Designing a minibinder against sarcosine oxidase subunit gamma

The binder covers a surface of the Rhodobacterales sarcosine oxidase gamma subunit where arginine-rich strands lie beside short helical stretches and loops bearing hydrophobic side chains. Every structure and outcome here is a model's prediction, and none comes from an experiment.

Target sequence: MSEQISVVAGRSYSGFSTVTECGLAGMVTLRGDLSSPEIAAAVLAATGCAVPGQRRRVVAGDWSASWMSPDELLLTGPYEAAPGVVDRLTVALAGQHALAVDVSDARASFRVAGPKAAQVLMKLAPVDFAALEGDELRRTRLGQIAAALWQSGPEEYSLVCFRSVASYAFGVLENAARPGSELFAG

Starting binder, 93 residues: GSFFDSEDLIEALLESDEELVKSDEYFDEEEEKEIKAWYKLKRALWRKGYDLSVNNKTLYKLLNKAFKEISKVILELSDEDIDELVEEFEKSL

Computed backbone of the complex, before any changes:
């Protein structure tokens, strides 16, 4: 896949795991009753994604859909495509109790990668990472801030938080990844 | 006492949570329970004298073991009950 957001658009730290602040991605919040057949149809038409179940995330092509709450869906895809998705959702859901908003510039994304990536997050978030399923999306606390996190690869976790706290988020991830602070030897 | 004395440290650990949580994202009841459980366990470990540094591997091993075992019930337990359970988890590390 040649479509990639540059991993060097922001900060990177190489501790016992690599912490990367990702470049901008297209992100759209959709507020509405996620059990609504109208919302499901609109999301499918605009992104190719089904609306996932509680605490789940689905991927379809260049887009993913993350269940954030009974009335909030986060759609993530190419940065340039977010305004078009907002337009299509807005037209499709006209007259419904629903609101699509382009939040691409209001969010920050991070990746934590390496054989011990989970050990970074085990210091910061109230999540049982051994029990985390591959399609699970968790809204939680990362240290003192709100974040959504998921496993994006065998040795990789992804996180999204508000851009206003991106420097804090990077700092706590960097500190937790300090060489020699691994929790387990193997 | 010092700003990092027992009660002051717990308050400092929780002080900004509501501001950050109240931004554009809200936690449901289960998510809030998980977060509260995490901080209640951190307070218990801090009461036992654990340094909260990321280099304190025993702290984070214990925190995660206790969270896995009792996070769903901890909000119903007294501090004394939690302290006893933490001692048992320490013995099993």
């Amino acid at each position: 896949m040649s479509e990639q957001i540059s991993v060097v658009a922001g900060r990177s730290y190489s501790g016992f795991s690599t912490v990367t602040e990702c470049g901008l991605a297209g992100m759209v919040t959709l507020r509405g009753d996620l059990s609504s057949p109208e919302i499901a149809a609109a999301v499918l038409a605009a992104t190719g994604c089904a609306v996932p179940g509680q605490r789940r995330r689905v991927v379809a092509g260049d887009w993913s859909a993350s269940w954030m709450s009974p009335d909030e869906l986060l759609l993530t895809g190419p940065y340039e495509a977010a305004p078009g998705v907002v337009d299509r959702l807005t037209v499709a859901l006209a007259g419904q109790h629903a609101l699509a908003v382009d939040v691409s510039d209001a969010r920050a994304s991070f990746r934590v990668a390496g054989p011990k990536a989970a050990q970074v997050l085990m210091k910061l978030a109230p999540v049982d990472f051994a029990a985390l399923e591959g399609d699970e999306l968790r809204r939680t606390r990362l240290g003192q801030i709100a974040a959504a996190l998921w496993q994006s690869g065998p040795e990789e976790y992804s996180l999204v938080c508000f851009r206003s706290v991106a420097s804090y988020a990077f700092g706590v991830l960097e500190n937790a990844a300090r060489p020699g602070s691994e929790l387990f030897a193997g | 006492g010092s700003f990092f004395d027992s009660e002051d440290l717990i308050e400092a650990l929780l002080e900004s949570d509501e501001e950050l949580v109240k931004s554009d994202e809200y936690f449901d009841e289960e998510e809030e329970k998980e977060i509260k459980a995490w901080y209640k366990l951190k307070r218990a470990l801090w009461r036992k004298g654990y340094d909260l540094s990321v280099n304190n591997k025993t702290l984070y091993k214990l925190l995660n073991k206790a969270f896995k075992e009792i996070s769903k019930v901890i909000l119903e337990l007294s501090d004394e009950d939690i302290d006893e359970l933490v001692e048992e988890f320490e013995k099993s590390l």

Each variant is built from, and compared with, the best design so far, called the reference.

1. The binder takes glutamate in place of Asp24, aspartate in place of Glu31 and valine in place of Ile35. Asp24 has no steady target contact, Glu31 grazes the target's Arg55 and Arg139, and Ile35 rests against its Arg141. Is this variant predicted to bind worse than the reference? Result: Yes, far worse. No reliable binding arrangement emerges. Conservative mutations can evidently disrupt the modelled interface, though none can be singled out here.

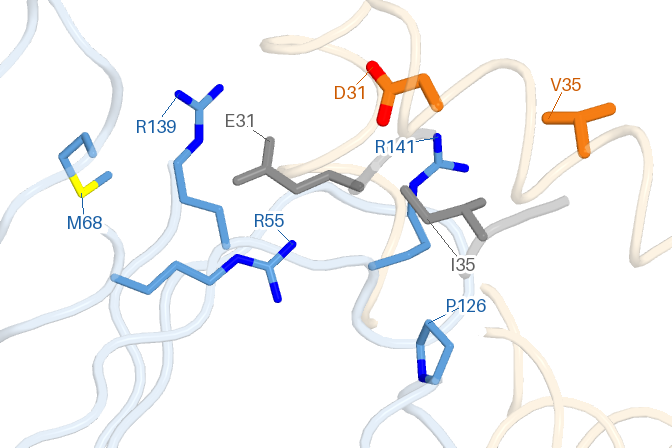
Aspartate at binder position 31 and valine at 35 near target Arg55, Arg139 and Arg141, with old side chains gray, new ones orange and target residues blue. Only one of the repeated predictions is pictured each time, with dashes for its possible hydrogen bonds; a bond that most other predictions lack is treated as absent in the text.

2. Next comes tyrosine in place of Val54, a binder loop residue that touches the target's Lys123, Asn175 and Ala176 and hydrogen-bonds to Lys123 through its backbone. Would this variant be expected to beat the reference? Result: Probably not; it falls far short. The model cannot place it with confidence, perhaps because the ring is too bulky for this spot.

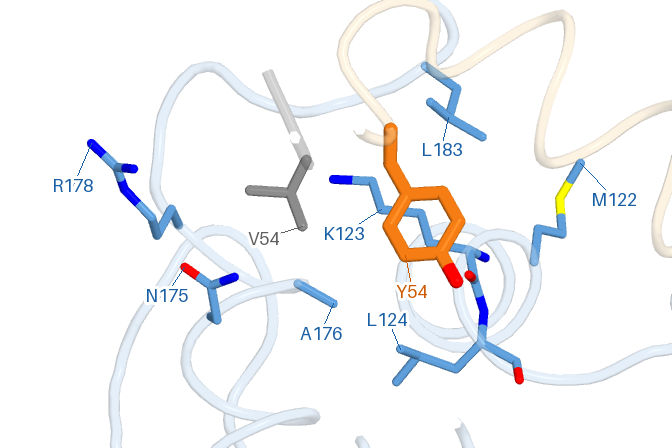
Tyrosine in place of binder Val54, overlaid on the earlier complex near target Lys123, Asn175 and Ala176.

3. Consider alanine in place of Asp8, which sits in the binder's first helix without a steady target contact. Is the prediction a gain, a loss or a wash? Result: A gain, and this becomes the reference. Ala8 makes no lasting contact either. Elsewhere, binder Glu25 and Glu31 engage the target's Arg139, and binder Asn55 hydrogen-bonds to target Lys123 as Val54 lets go. The effect seems indirect, possibly because alanine favors a helix more than aspartate does.

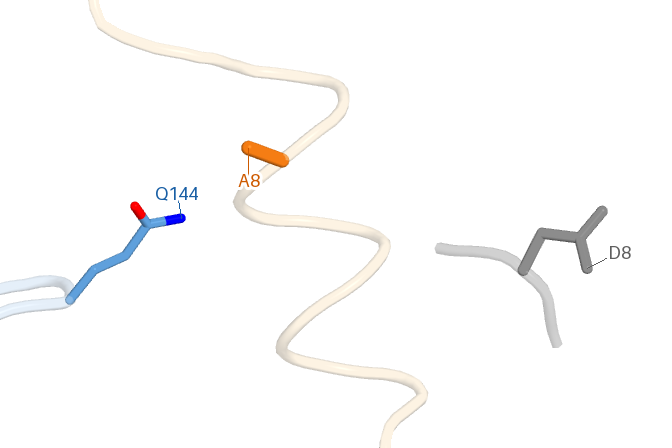
Alanine in place of binder Asp8, with target Gln144.

4. The binder's loop residue Phe27 lies against the target's Arg139 and Thr140. With tyrosine in place of Phe27, how would the binder be expected to fare? Result: Likely far worse than the reference. No convincing complex forms. The only addition is a hydroxyl, which may lack room or a hydrogen-bonding partner against this strand.

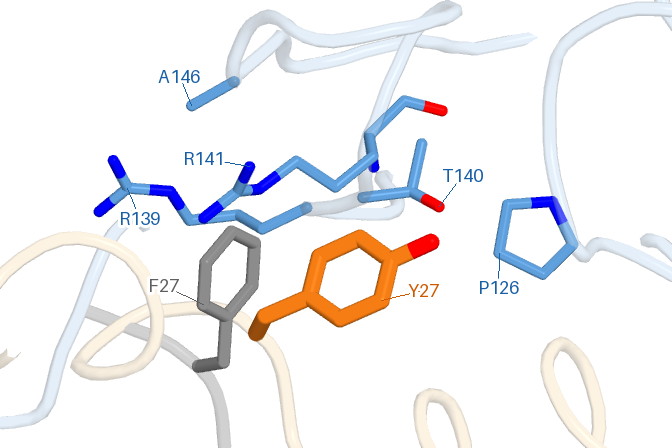
Tyrosine in place of binder Phe27, overlaid near target Arg139, Thr140, Arg141 and Ala146.

5. Take leucine in place of Asp5, a binder loop residue with no regular hold on the target. Is predicted binding worse? Result: No, they are comparable, and Asp5 stays. Leucine finds no partner either, which probably explains why trading charge for hydrophobicity matters so little.

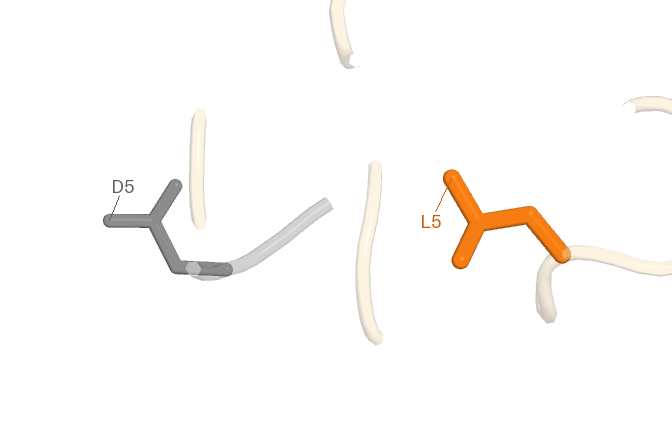
Leucine in place of binder Asp5, with no target residue close enough to draw.

6. Tyr60, in the binder's third helix, leans on the target's Lys123 and Leu183. Would glutamate in place of Tyr60 be expected to beat the reference? Result: Probably not; it ranks far below. The model settles on no dependable placement. Although glutamate could in principle pair with lysine, this site seems to need a broad ring covering the leucine and the lysine's hydrocarbon stem.

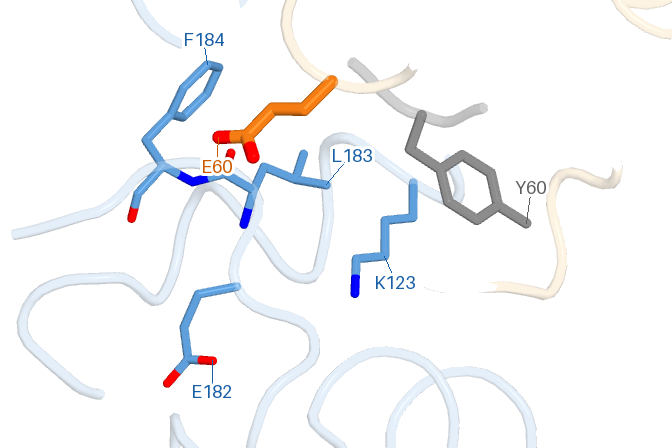
Glutamate in place of binder Tyr60, overlaid near target Lys123 and Leu183.

7. Now the binder takes alanine in place of Leu9, aspartate in place of Glu34 and glutamate in place of Tyr39. Only Glu34, in the second helix, has a steady partner, forming a salt bridge with the target's Arg138. Predicted gain, loss or wash? Result: Gain, and all three mutations are carried forward. Asp34 keeps the bridge, while Ala9 and Glu39 remain unengaged. The binder shifts: its Asp17 pairs with target Arg31, and its Tyr26 engages target Arg139 as its Glu25 releases it. The new seating may be the benefit, but no single mutation can claim it.

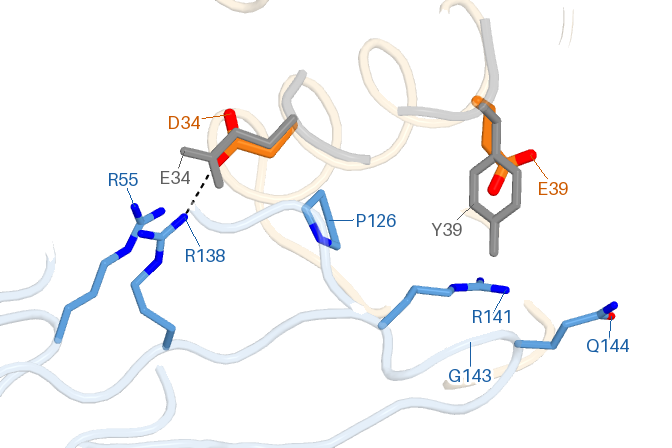
Aspartate at binder position 34 and glutamate at 39, near target Arg55, Arg138 and Arg141.

8. Suppose the binder has serine in place of Lys22, tyrosine in place of Glu39 and arginine in place of Lys68. The first two hold nothing steadily, and Lys68 just reaches the target's Asp128. How would predicted binding compare? Result: Likely on par, so the reference stands. Arg68 forms a salt bridge with Asp128, and Tyr39 brushes target Gly143. However, the binder shifts, losing its Asp17 bridge to target Arg31 and its Tyr26 contacts with target Arg139. Gains and losses may cancel.

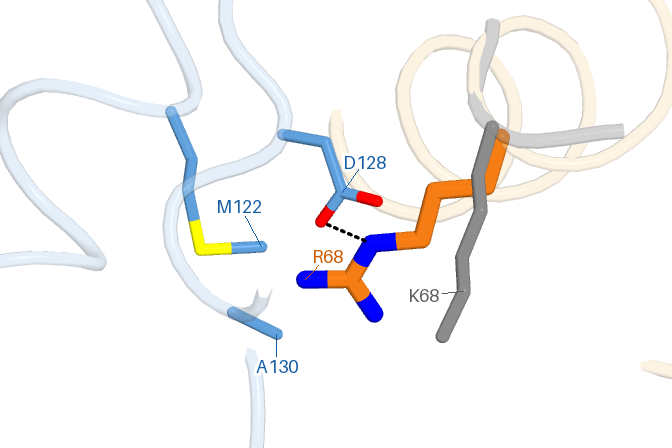
Arginine in place of binder Lys68, near target Met122 and Asp128.

9. This variant has phenylalanine in place of Trp38, proline in place of Val54 and glutamate in place of Asn64. Binder Trp38 covers the target's Ala125 and Pro126, Val54 is now disengaged, and Asn64 hydrogen-bonds to the backbone of target Met122. Is it predicted to bind worse? Result: Yes, worse. Phe38 keeps the same patch and adds target Leu124, while Pro54 meets target Lys123 and Asn175. But Glu64 lacks the Met122 hydrogen bond, and binder Asn55 loses its bonds to target Lys123, Asn175 and Ser181. These polar losses plausibly outweigh the added packing.

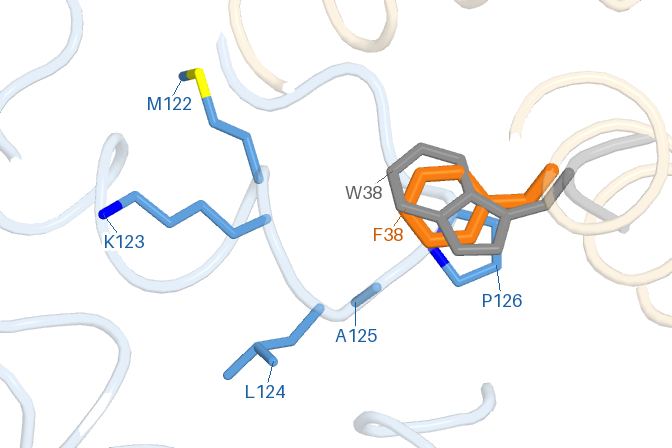
Phenylalanine in place of binder Trp38, near target Leu124, Ala125 and Pro126.

10. Binder Ala9 has no lasting contact with the target. Would phenylalanine in place of Ala9 be expected to beat the reference? Result: Probably not; they come out even, and alanine stays. The ring gains no steady partner. The binder shifts and its Asp17 loses target Arg31, suggesting that this bridge alone is dispensable.

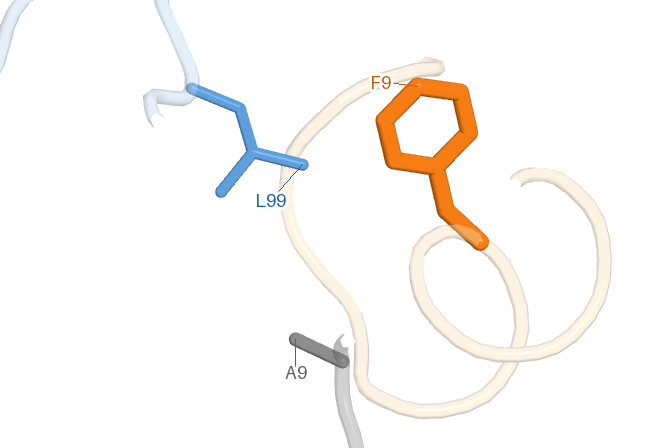
Phenylalanine in place of binder Ala9, with target Leu99.

11. Try isoleucine in place of Trp38, the binder's second-helix ring over target Ala125 and Pro126. Does the model predict a gain, a loss or a wash? Result: A large loss. No trustworthy complex is found. Aromatic rings stack well against proline, and a smaller, branched side chain probably cannot supply that flat face.

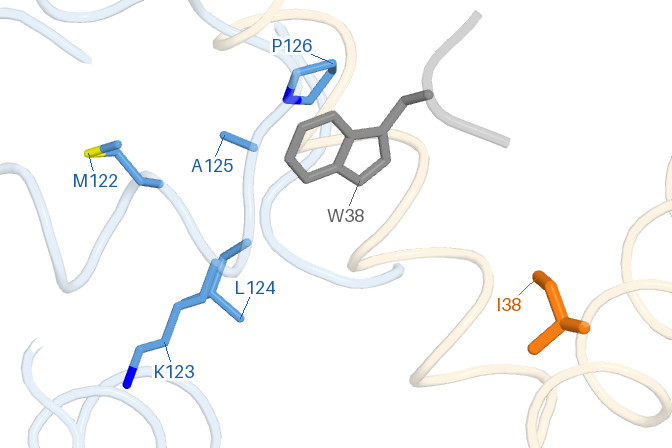
Isoleucine in place of binder Trp38, overlaid near target Ala125 and Pro126.

12. Here the binder carries tyrosine in place of Phe3, aspartate in place of Glu31 and phenylalanine in place of Trp38. Phe3 is unengaged, Glu31 bridges to the target's Arg139, and Trp38 covers its Ala125 and Pro126. How should this fare in prediction? Result: Likely on par, leaving the reference unchanged. The binder shifts, Asp31 pairs with target Arg55 and Arg138, and Phe38 lies over target Leu124, Ala125 and Pro126. A smaller aromatic ring appears sufficient, at least in this combination.

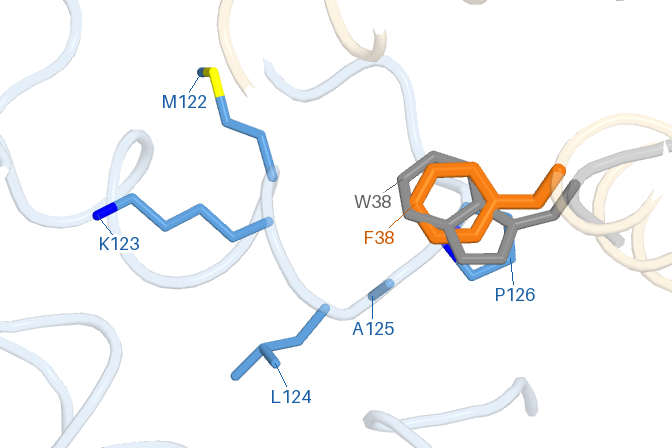
Phenylalanine at binder position 38, beside target Leu124, Ala125 and Pro126.

13. Consider arginine in place of Glu31, methionine in place of Trp38 and tyrosine in place of Lys57. Binder Glu31 and Trp38 hold the partners just described, while Lys57 hydrogen-bonds to the backbone of target Gly180 and touches Ser181 and Glu182. Is predicted binding worse? Result: Yes, far worse. The model offers no credible docking. Positive charge among the target's arginines, a missing ring and the loss of lysine's hydrogen bond could each contribute.

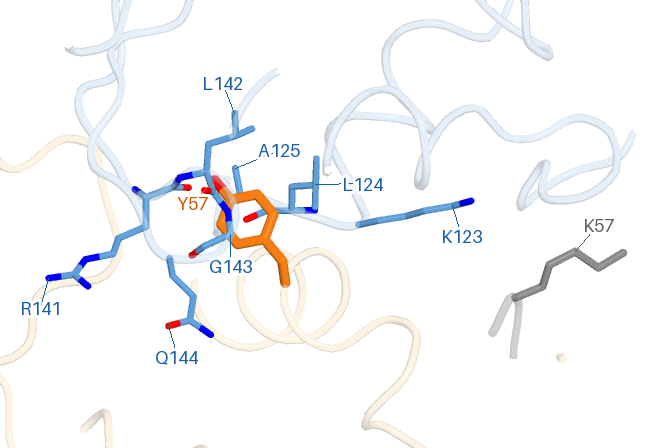
Tyrosine in place of binder Lys57, overlaid on the earlier complex with target Lys123, Leu124, Arg141 and Leu142.

14. Now take aspartate in place of Glu31 alone, shortening the binder acid that bridges to target Arg139. Would it be expected to beat the reference? Result: Probably not; they are even, and glutamate stays. Asp31 still touches Arg139 but bridges to target Arg55 and Arg138, while binder Asp28 gives up Arg55. The arginine cluster seems to offer interchangeable partners for either acid.

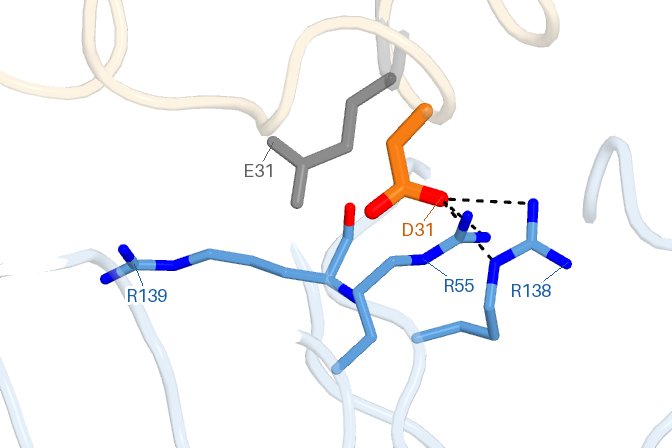
Aspartate in place of binder Glu31, among target Arg55, Arg138 and Arg139.

15. Phe3, near the binder's amino terminus, has no steady target partner. Is leucine in place of Phe3 a predicted gain, loss or wash? Result: A wash, and the reference remains. Leucine is equally unengaged, so this position probably contributes little to the interface.

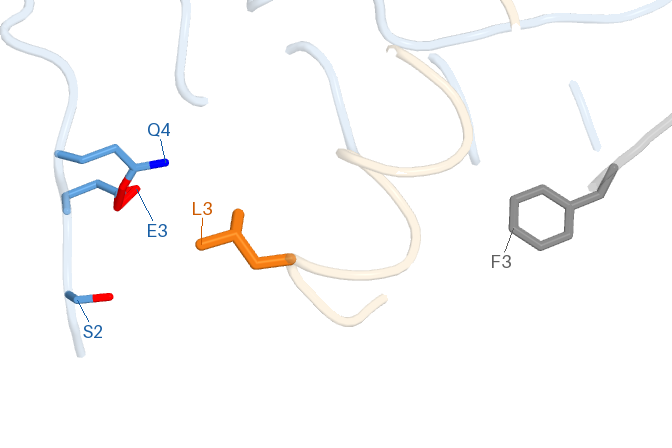
Leucine in place of binder Phe3, with target Ser2, Glu3 and Gln4.

16. The binder takes phenylalanine in place of Ile10, methionine in place of Asp17 and tryptophan in place of Asn55. Ile10 skims the target's Val101 and Asp102, Asp17 bridges to its Arg31 and Arg107, and Asn55 hydrogen-bonds to its Lys123, Ser181 and Asn175 backbone. How would this be predicted to fare? Result: Likely far worse than the reference. The binder shifts, and none of the new side chains holds the target. Replacing well-matched polar groups with hydrophobic ones is the likely cost, though the individual shares are unknown.

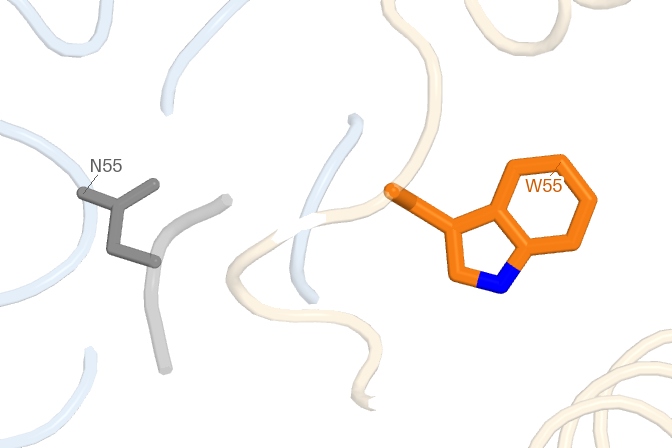
Tryptophan in place of binder Asn55, with no target residue close enough to draw.

The best design overall is variant 7, with alanine at positions 8 and 9, aspartate at 34 and glutamate at 39. It is predicted to bind better than the starting binder, with a confidently modelled interface.

Final sequence: GSFFDSEAAIEALLESDEELVKSDEYFDEEEEKDIKAWEKLKRALWRKGYDLSVNNKTLYKLLNKAFKEISKVILELSDEDIDELVEEFEKSL

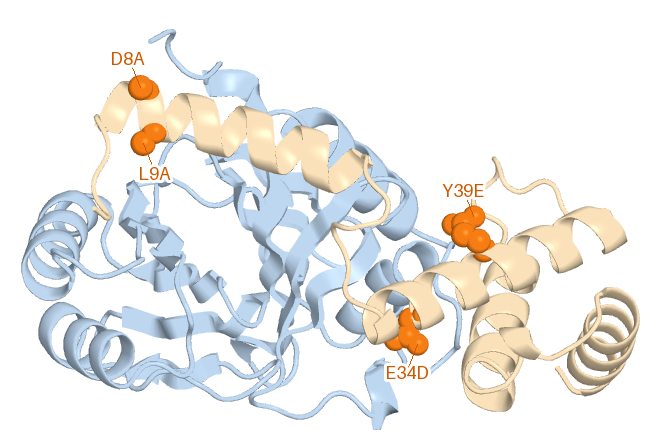
The final complex, with the target pale blue, the binder pale orange and side chains differing from the start as orange spheres.

For this target, the predictions favor aromatic anchors on the binder: phenylalanine at 27 against the target's Arg139 strand, tryptophan or perhaps phenylalanine at 38 over target Pro126, and tyrosine at 60 against target Lys123 and Leu183. They also favor acids at binder positions 17, 28, 31 and 34 facing the target's arginines, with either acid serving at 31. Binder Asn55, Lys57 and Asn64 supply hydrogen bonds that appear worth keeping, though each was changed only alongside other residues. Away from direct contact, alanine is preferred to aspartate at binder position 8, while the mutations tried at 3 and 5 make little difference. The predictions argue against tyrosine at 27 or 54, isoleucine at 38 and glutamate at 60, and less firmly against positive charge at 31 or hydrophobic replacements at 17 and 55.